# Designing a minibinder against 2-deoxy-D-gluconate 3-dehydrogenase

The target is a bacterial 2-deoxy-D-gluconate 3-dehydrogenase, possibly just one domain of the enzyme.

Target sequence: MHRADEAFGPIDVLINNAGVEPGAKTYMMIDDEDWDTVFETNLKSAWALSQVYTEHVIQGDRKRGNIVNISSITDRRTIKGQFPYAISKAGLTRMTEVLALEAPRYGIRVNALAPGYILTDVSRVLLESDQAPEFEQRIPMRRFGQFEDLDGPLLLLVSEASRYMNGTVVIVDGGHTCASL

Starting binder, 65 residues: MTVEDAFKLARTIKKNIPDAFIILAVSGDGKEFTLAAYSKKDELPKSFNSDDDPEEVIKKASELS

Backbone model:
């Protein structure tokens, strides 16, 4: 009688922003639990939720969707002590590209945002330390990002302004990944 | 509130405000989320999260107009 199931797919944008890091550990310090937790949270969850989202889009009236993955510049530039984290973010960036190939048949586009050093509650310990000026000097714009610096790029990716963007990674890092060797 | 509750909430909002624009953001360890709904109506944008009581939130959403 009632085809109320037709409401499956009411979410216009999915943002995959889950992420954990086990602390500063080199590859010899990482144990199986660290590895499994990072990959399950940072990578597998994005794939699993994208599947559920896609199923809802297929079942909905709109046949239209938008996925934004929050990656990191560690997907392409590294420092010591980020072994499973950096790999998971590289995987998420590549997943964005693969989903961009496979999801358009469902009316879904998939892009990523890759932040650099952004001042957050978590990063504040390092980025407000006595060492902060030296970290800032490594960034071409000579400052850390603020949370608000992500607003414009994110608004671009979630809105119709990005309707022809698919498989793109928008880097927001003050030029950090462009810095000289 | 679960991710399935978030989908149900989104459906309820769209029934009452069909032009609402809804974003689901999953964060933290993968079990935290925020659902944000936007429209031109003054009663939006609204934000709902995984800590909310799903019965209260869904009831409020069913009363939007």
């Amino acid at each position: 009688m009632h085809r109320a199931d037709e409401a499956f797919g009411p979410i216009d944008v999915l943002i995959n922003n889950a992420g954990v890091e086990p602390g500063a550990k080199t590859y010899m310090m990482i144990d199986d639990e660290d590895w499994d937790t990072v990959f399950e949270t940072n990578l597998k969850s994005a794939w699993a939720l994208s599947q559920v989202y896609t199923e809802h889009v297929i079942q909905g009236d709109r046949k239209r969707g938008n996925i934004v993955n929050i990656s990191s510049i560690t997907d392409r530039r590294t420092i010591k002590g980020q072994f499973p984290y950096a790999i998971s973010k590289a995987g998420l960036t590549r997943m964005t590209e693969v989903l961009a190939l496979e999801a358009p048949r469902y009316g879904i586009r998939v892009n990523a945002l890759a932040p650099g050093y952004i001042l957050t509650d978590v990063s504040r310990v390092l980025l407000e330390s006595d060492q902060a000026p030296e970290f800032e000097q490594r960034i071409p714009m000579r400052r850390f990002g603020q949370f608000e610096d992500l607003d414009g790029p994110l608004l671009l990716l979630v809105s119709e302004a990005s309707r022809y963007m698919n498989g793109t990674v928008v880097i927001v890092d003050g030029g950090h990944t462009c810095a000289s060797l | 509130m679960t991710v399935e509750d978030a989908f149900k909430l989104a459906r309820t909002i769209k029934k009452n405000i069909p032009d609402a624009f809804i974003i689901l953001a999953v964060s933290g360890d993968g079990k935290e989320f925020t659902l944000a709904a936007y429209s031109k109506k003054d009663e939006l944008p609204k934000s709902f999260n995984s800590d909310d009581d799903p019965e209260e939130v869904i009831k409020k959403a069913s009363e939007l107009s």

The site centers on the target's V13–N16 strand and its flanking loops, with helical residues L49, V52, Y53 and H56 alongside. The binder's first strand pairs with this segment through backbone hydrogen bonds, while its first helix lies against target P10, I11, V52 and H56. All structures and outcomes here are computed predictions, unverified by experiment.

Each variant is built on the baseline, the best design up to that point. Mutations always refer to the binder.

## An outer loop and the paired strand

D52E lengthens an acidic binder loop residue that has no stable contact with the target. In a word, the predicted effect is neutral. The glutamate also stays clear of the target, and the baseline stands.

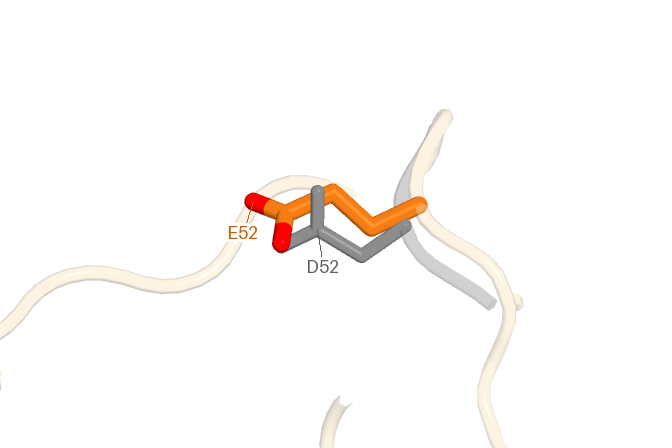
D52E, with no target residue near enough to draw; close-ups show the old side chain in gray, the new in orange and target residues in blue. Each close-up shows one of several predicted models, with close polar atoms joined by dashes; only those that persist from model to model count as bonds in the text.

L9I and A25E come together. Binder L9, in the first helix, makes no lasting target contact, while A25, in the first strand, rests on target I15. This variant is predicted to bind more avidly, and both mutations enter the baseline. Binder E25 keeps the I15 contact and also packs against and hydrogen-bonds to target N17, while I9 stays off the interface. The polar contact may help, but this comparison cannot separate the two mutations.

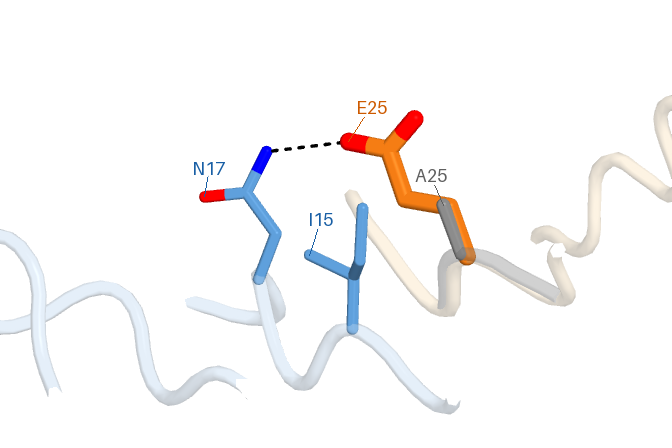
A25E beside target I15 and N17.

L24I alters a strand residue that packs against target I11 and L14 and pairs with the backbone of target V13 and I15. The prediction is unfavorable. Isoleucine keeps the pairing and I11 but loses L14. Elsewhere, binder F7 loses a contact with target Y53, and binder K14 gains one with target G9. Branching nearer the backbone probably costs the reach that leucine provides.

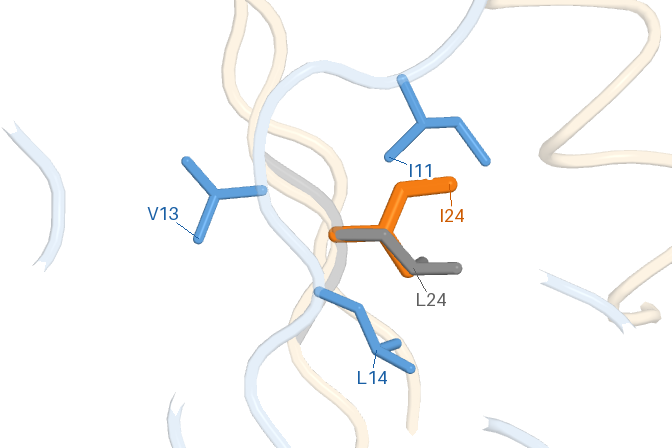
L24I with target I11, V13 and L14.

## Around the target's P10–V13 segment

K14W replaces a first-helix lysine that leans on target P10 and forms a salt bridge with target D12. Modelled engagement of the target wanes sharply. The tryptophan only grazes P10, the salt bridge is gone, and the binder shifts position. A bulky, uncharged ring seems a poor substitute beside this aspartate.

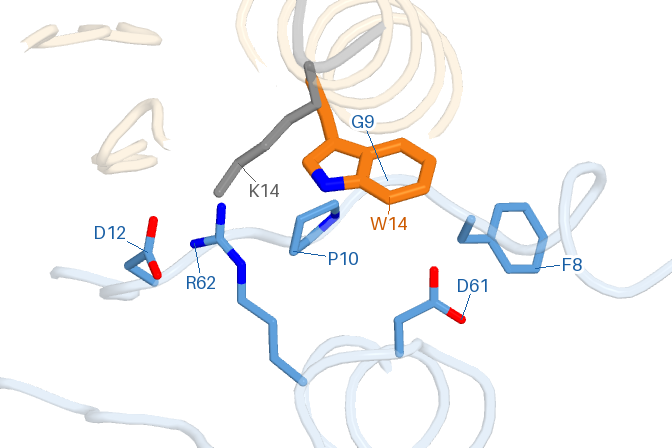
K14W with target residues including P10, D12 and R62.

I22M changes a strand residue that packs on target I11 and hydrogen-bonds through its backbone to target D12 and V13. The predicted effect is neutral, so isoleucine stays. Methionine gives up the I11 packing but keeps the hydrogen bonds, suggesting that the backbone does most of the work here.

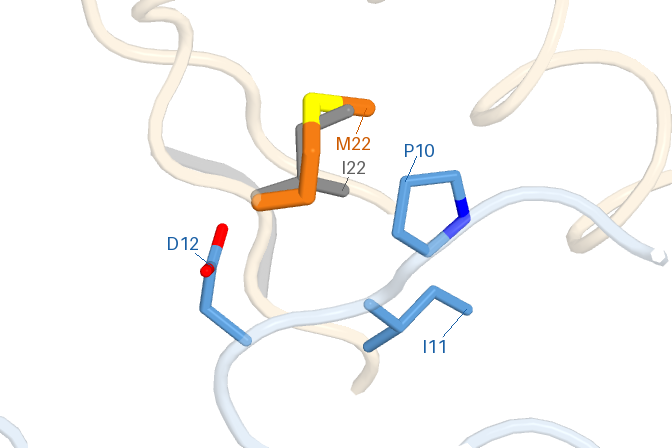
I22M near target P10, I11 and D12.

I23Y puts an aromatic ring where the binder's strand meets target V13, I15 and V158. The variant is expected to bind less avidly than the baseline. Tyrosine still touches V13 and V158 but loses I15. Its flat, polar-tipped side chain probably fits this aliphatic patch less closely.

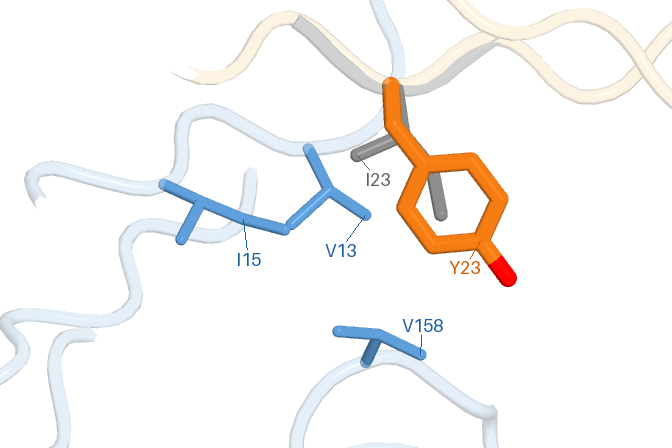
I23Y against target V13, I15 and V158.

## The two helices and the paired strand

P54K changes a proline in the binder's second helix that has no persistent target contact. The prediction is favorable, and K54 joins the baseline. The lysine makes no stable contact either, so the interface does not explain the gain. An effect on the binder's own helix or overall charge is possible.

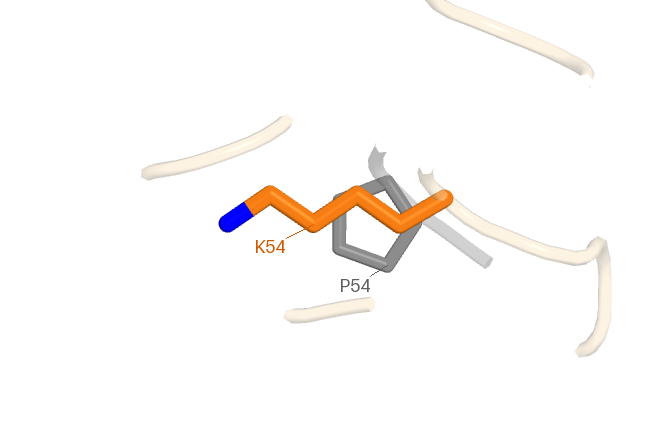
P54K, with no target residue close enough to draw.

R11K accompanies I22V. In this baseline, binder R11 on the first helix hydrogen-bonds to target H56, while I22 packs on target I11 and pairs with D12 and V13. Predicted engagement is essentially unchanged, and neither mutation is kept. Lysine loses the H56 bond and only brushes target P10, while valine preserves the isoleucine's contacts. The H56 bond looks dispensable.

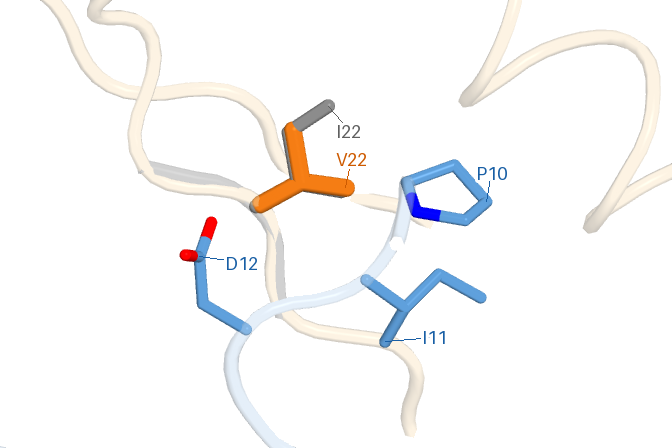
I22V beside target P10, I11 and D12.

## The hydrophobic face around target I11

L24I returns with S27V. The binder's leucine contacts target I11 and L14, and its serine, farther along the strand, lightly touches target N17 and A18. The modelled result is worse. Isoleucine again loses L14, while valine remains as peripheral as serine. Binder I22 and L35 both lose target I11, although binder P18 picks up target F8. Since L24I fares worse alone, it may well account for this result.

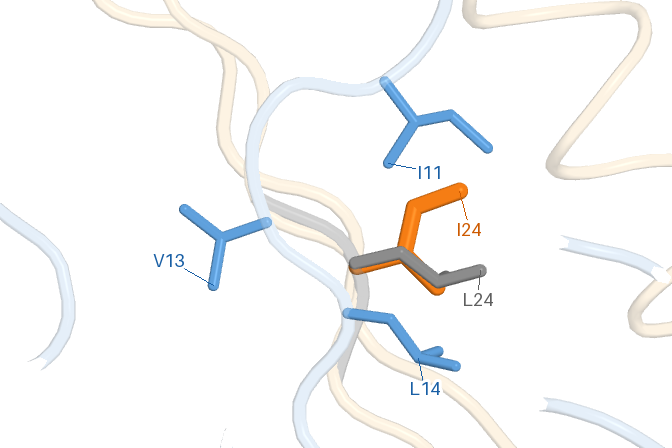
L24I, from the variant also carrying S27V, with target I11, V13 and L14.

F7M is paired with S27G. Binder F7, on the first helix, packs against target I11, V52, Y53 and H56, while S27 skims target N17 and A18. This variant is predicted to bind less avidly. Methionine loses Y53, and glycine keeps only the same faint contacts as serine. Losing the ring is a plausible cause, but glycine could also loosen the strand.

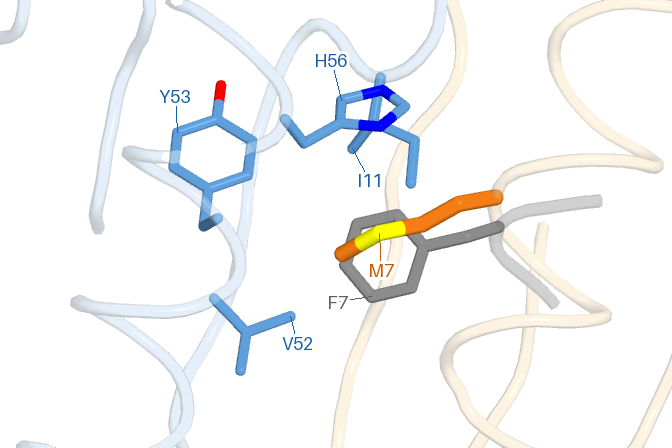
F7M among target I11, V52, Y53 and H56.

F7Y and L24S alter two binder residues that both contact target I11, with F7 also reaching V52, Y53 and H56, and L24 reaching L14. The prediction is strongly unfavorable. No reliable bound arrangement emerges, so new contacts cannot be assigned. Both mutations bring a hydroxyl to a largely hydrophobic face, and serine also removes bulk; either could be responsible.

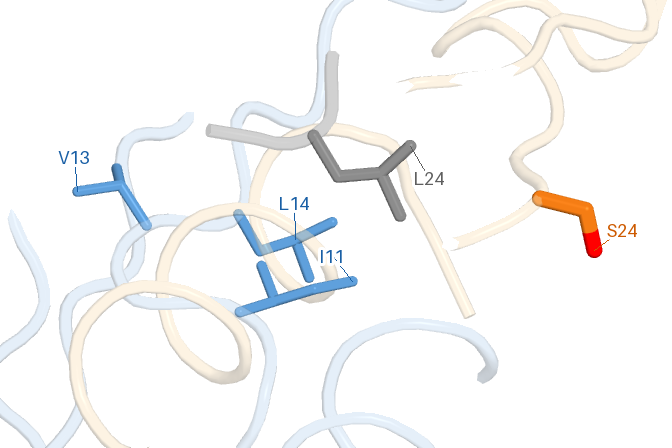
L24S with target I11, V13 and L14, the variant overlaid on the baseline's pose.

## The first helix and the strand beside it

R11Q and E25Q neutralize the binder residues that hydrogen-bond to target H56 and N17, respectively. Modelled engagement holds about steady, and the baseline stands. Binder Q11 trades the H56 bond for packing on target P10, and Q25 retains both I15 and the N17 bond. Binder L35 loses target I11. Neither charge appears essential, and an amide can hydrogen-bond to asparagine much as a carboxylate does.

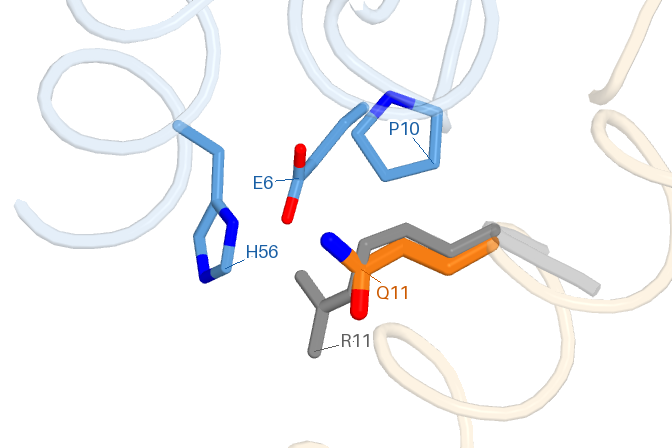
R11Q near target E6, P10 and H56.

R11K, now alone, again replaces the arginine bonded to target H56. The predicted effect is neutral, and arginine stays. Lysine has no lasting target contact, and binder L35 loses target I11. This is more direct evidence that the H56 bond contributes little.

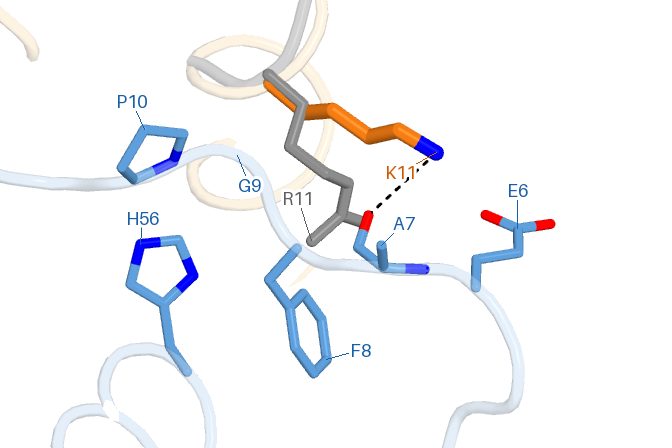
R11K with target E6 through P10 and H56.

E4L comes with F7L in the first helix. Binder E4 just reaches target V52, while F7 sits against target I11, V52, Y53 and H56. The variant is expected to bind far less avidly. Binder L7 keeps I11 and H56 but loses V52 and Y53, instead packing on target F8 and forming a backbone bond with G9. Binder L4 grazes target F8, R11 gains target A7, and L35 loses target I11. The new contacts apparently cannot replace those on the target's helix, though neither mutation is tested alone.

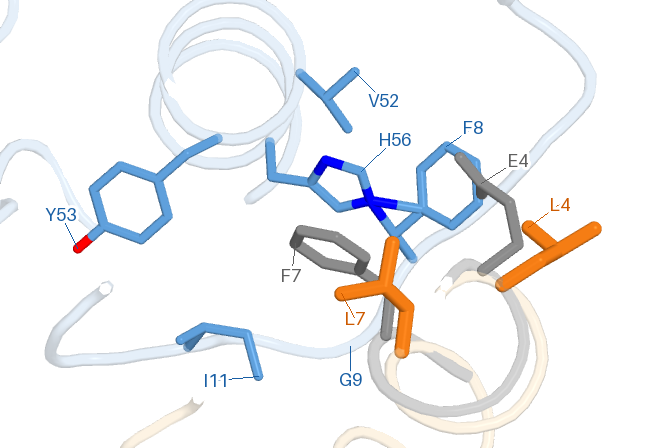
F7L and E4L with target F8, G9, I11, V52, Y53 and H56.

I22R and L24F replace two strand residues that pack on target I11, with L24 also touching L14, and whose backbones pair with the target. The prediction is strongly unfavorable, and the model finds no dependable placement for the binder. A charge beside I11, a ring too large for leucine's space, or both may disrupt the pairing.

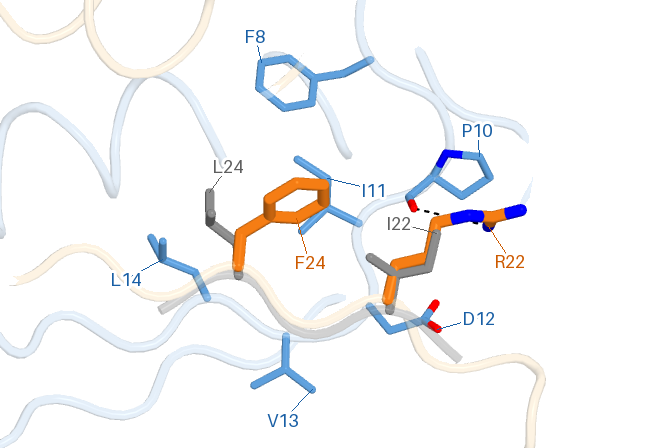
I22R and L24F with target F8 and P10 through L14.

V3L and A10S change the first helix, where binder V3 brushes target L49 and A10 nestles against target P10 and I11. Predicted engagement wanes. Leucine gains nothing on L49, and serine makes only faint contact with target G9, P10 and I11. A hydroxyl may suit this close, nonpolar spot poorly, though V3L could also contribute.

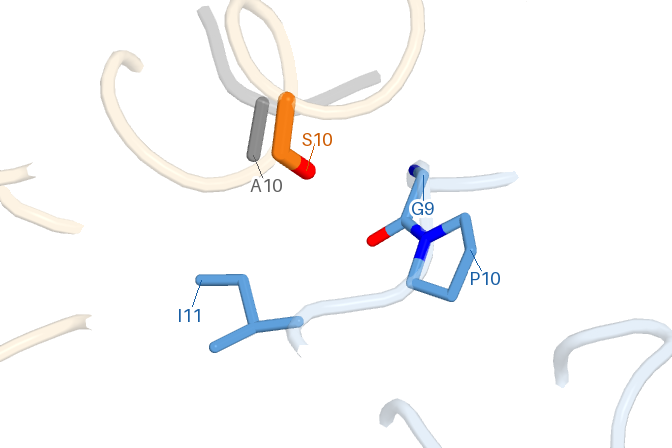
A10S beside target G9, P10 and I11.

K8E accompanies E25A. Binder K8, on the first helix, has no stable target contact, while E25 packs on target I15 and N17 and hydrogen-bonds to the latter. In a word, the prediction is neutral, and neither mutation is kept. Alanine retains only I15, binder E8 stays off the interface, and binder K14 no longer lies near the like-charged target R62. Either the N17 bond matters little or K8E offsets its loss, so the earlier gain cannot safely be credited to A25E.

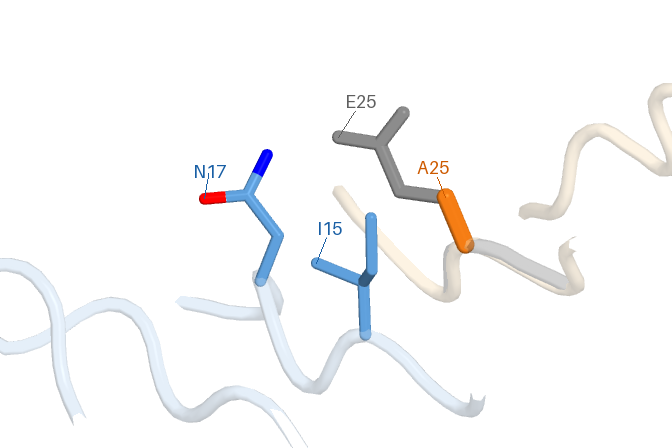
E25A with target I15 and N17.

## The interface as a whole

The best design carries L9I, A25E and P54K. It is predicted to bind better than the starting binder, and its interface is modelled with confidence.

Final sequence: MTVEDAFKIARTIKKNIPDAFIILEVSGDGKEFTLAAYSKKDELPKSFNSDDDKEEVIKKASELS

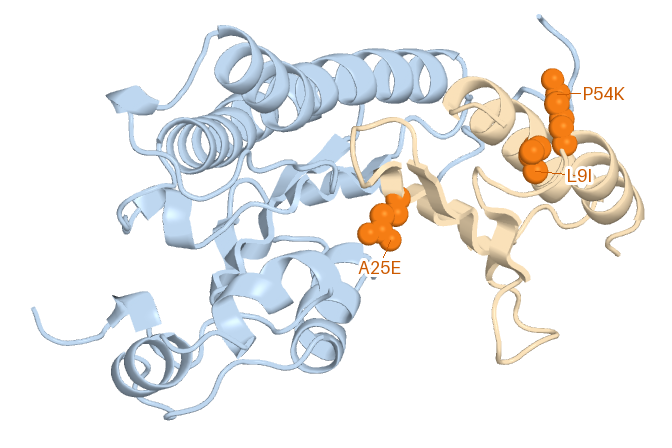
The final complex, with the target pale blue, the binder pale orange and side chains that differ from the start as orange spheres.

The predictions favor a binder strand, positions 22 to 28, paired with the target backbone from D12 to G19 and supported by closely fitted hydrophobic side chains. They favor leucine at binder position 24 to reach target I11 and L14, and isoleucine over tyrosine at 23 for target V13, I15 and V158. On the first helix, they favor lysine at 14 opposite target D12. Phenylalanine at 7 and alanine at 10 also look worth keeping, although both are changed only alongside other mutations.

Binder positions 11 and 25 appear more permissive, and 22 accepts valine or methionine. Lysine is favored over proline at 54, for reasons the contacts do not reveal. The predictions argue against replacing the D12 salt bridge with bulk, changing leucine's shape at 24, or bringing polar groups into the hydrophobic face around target I11.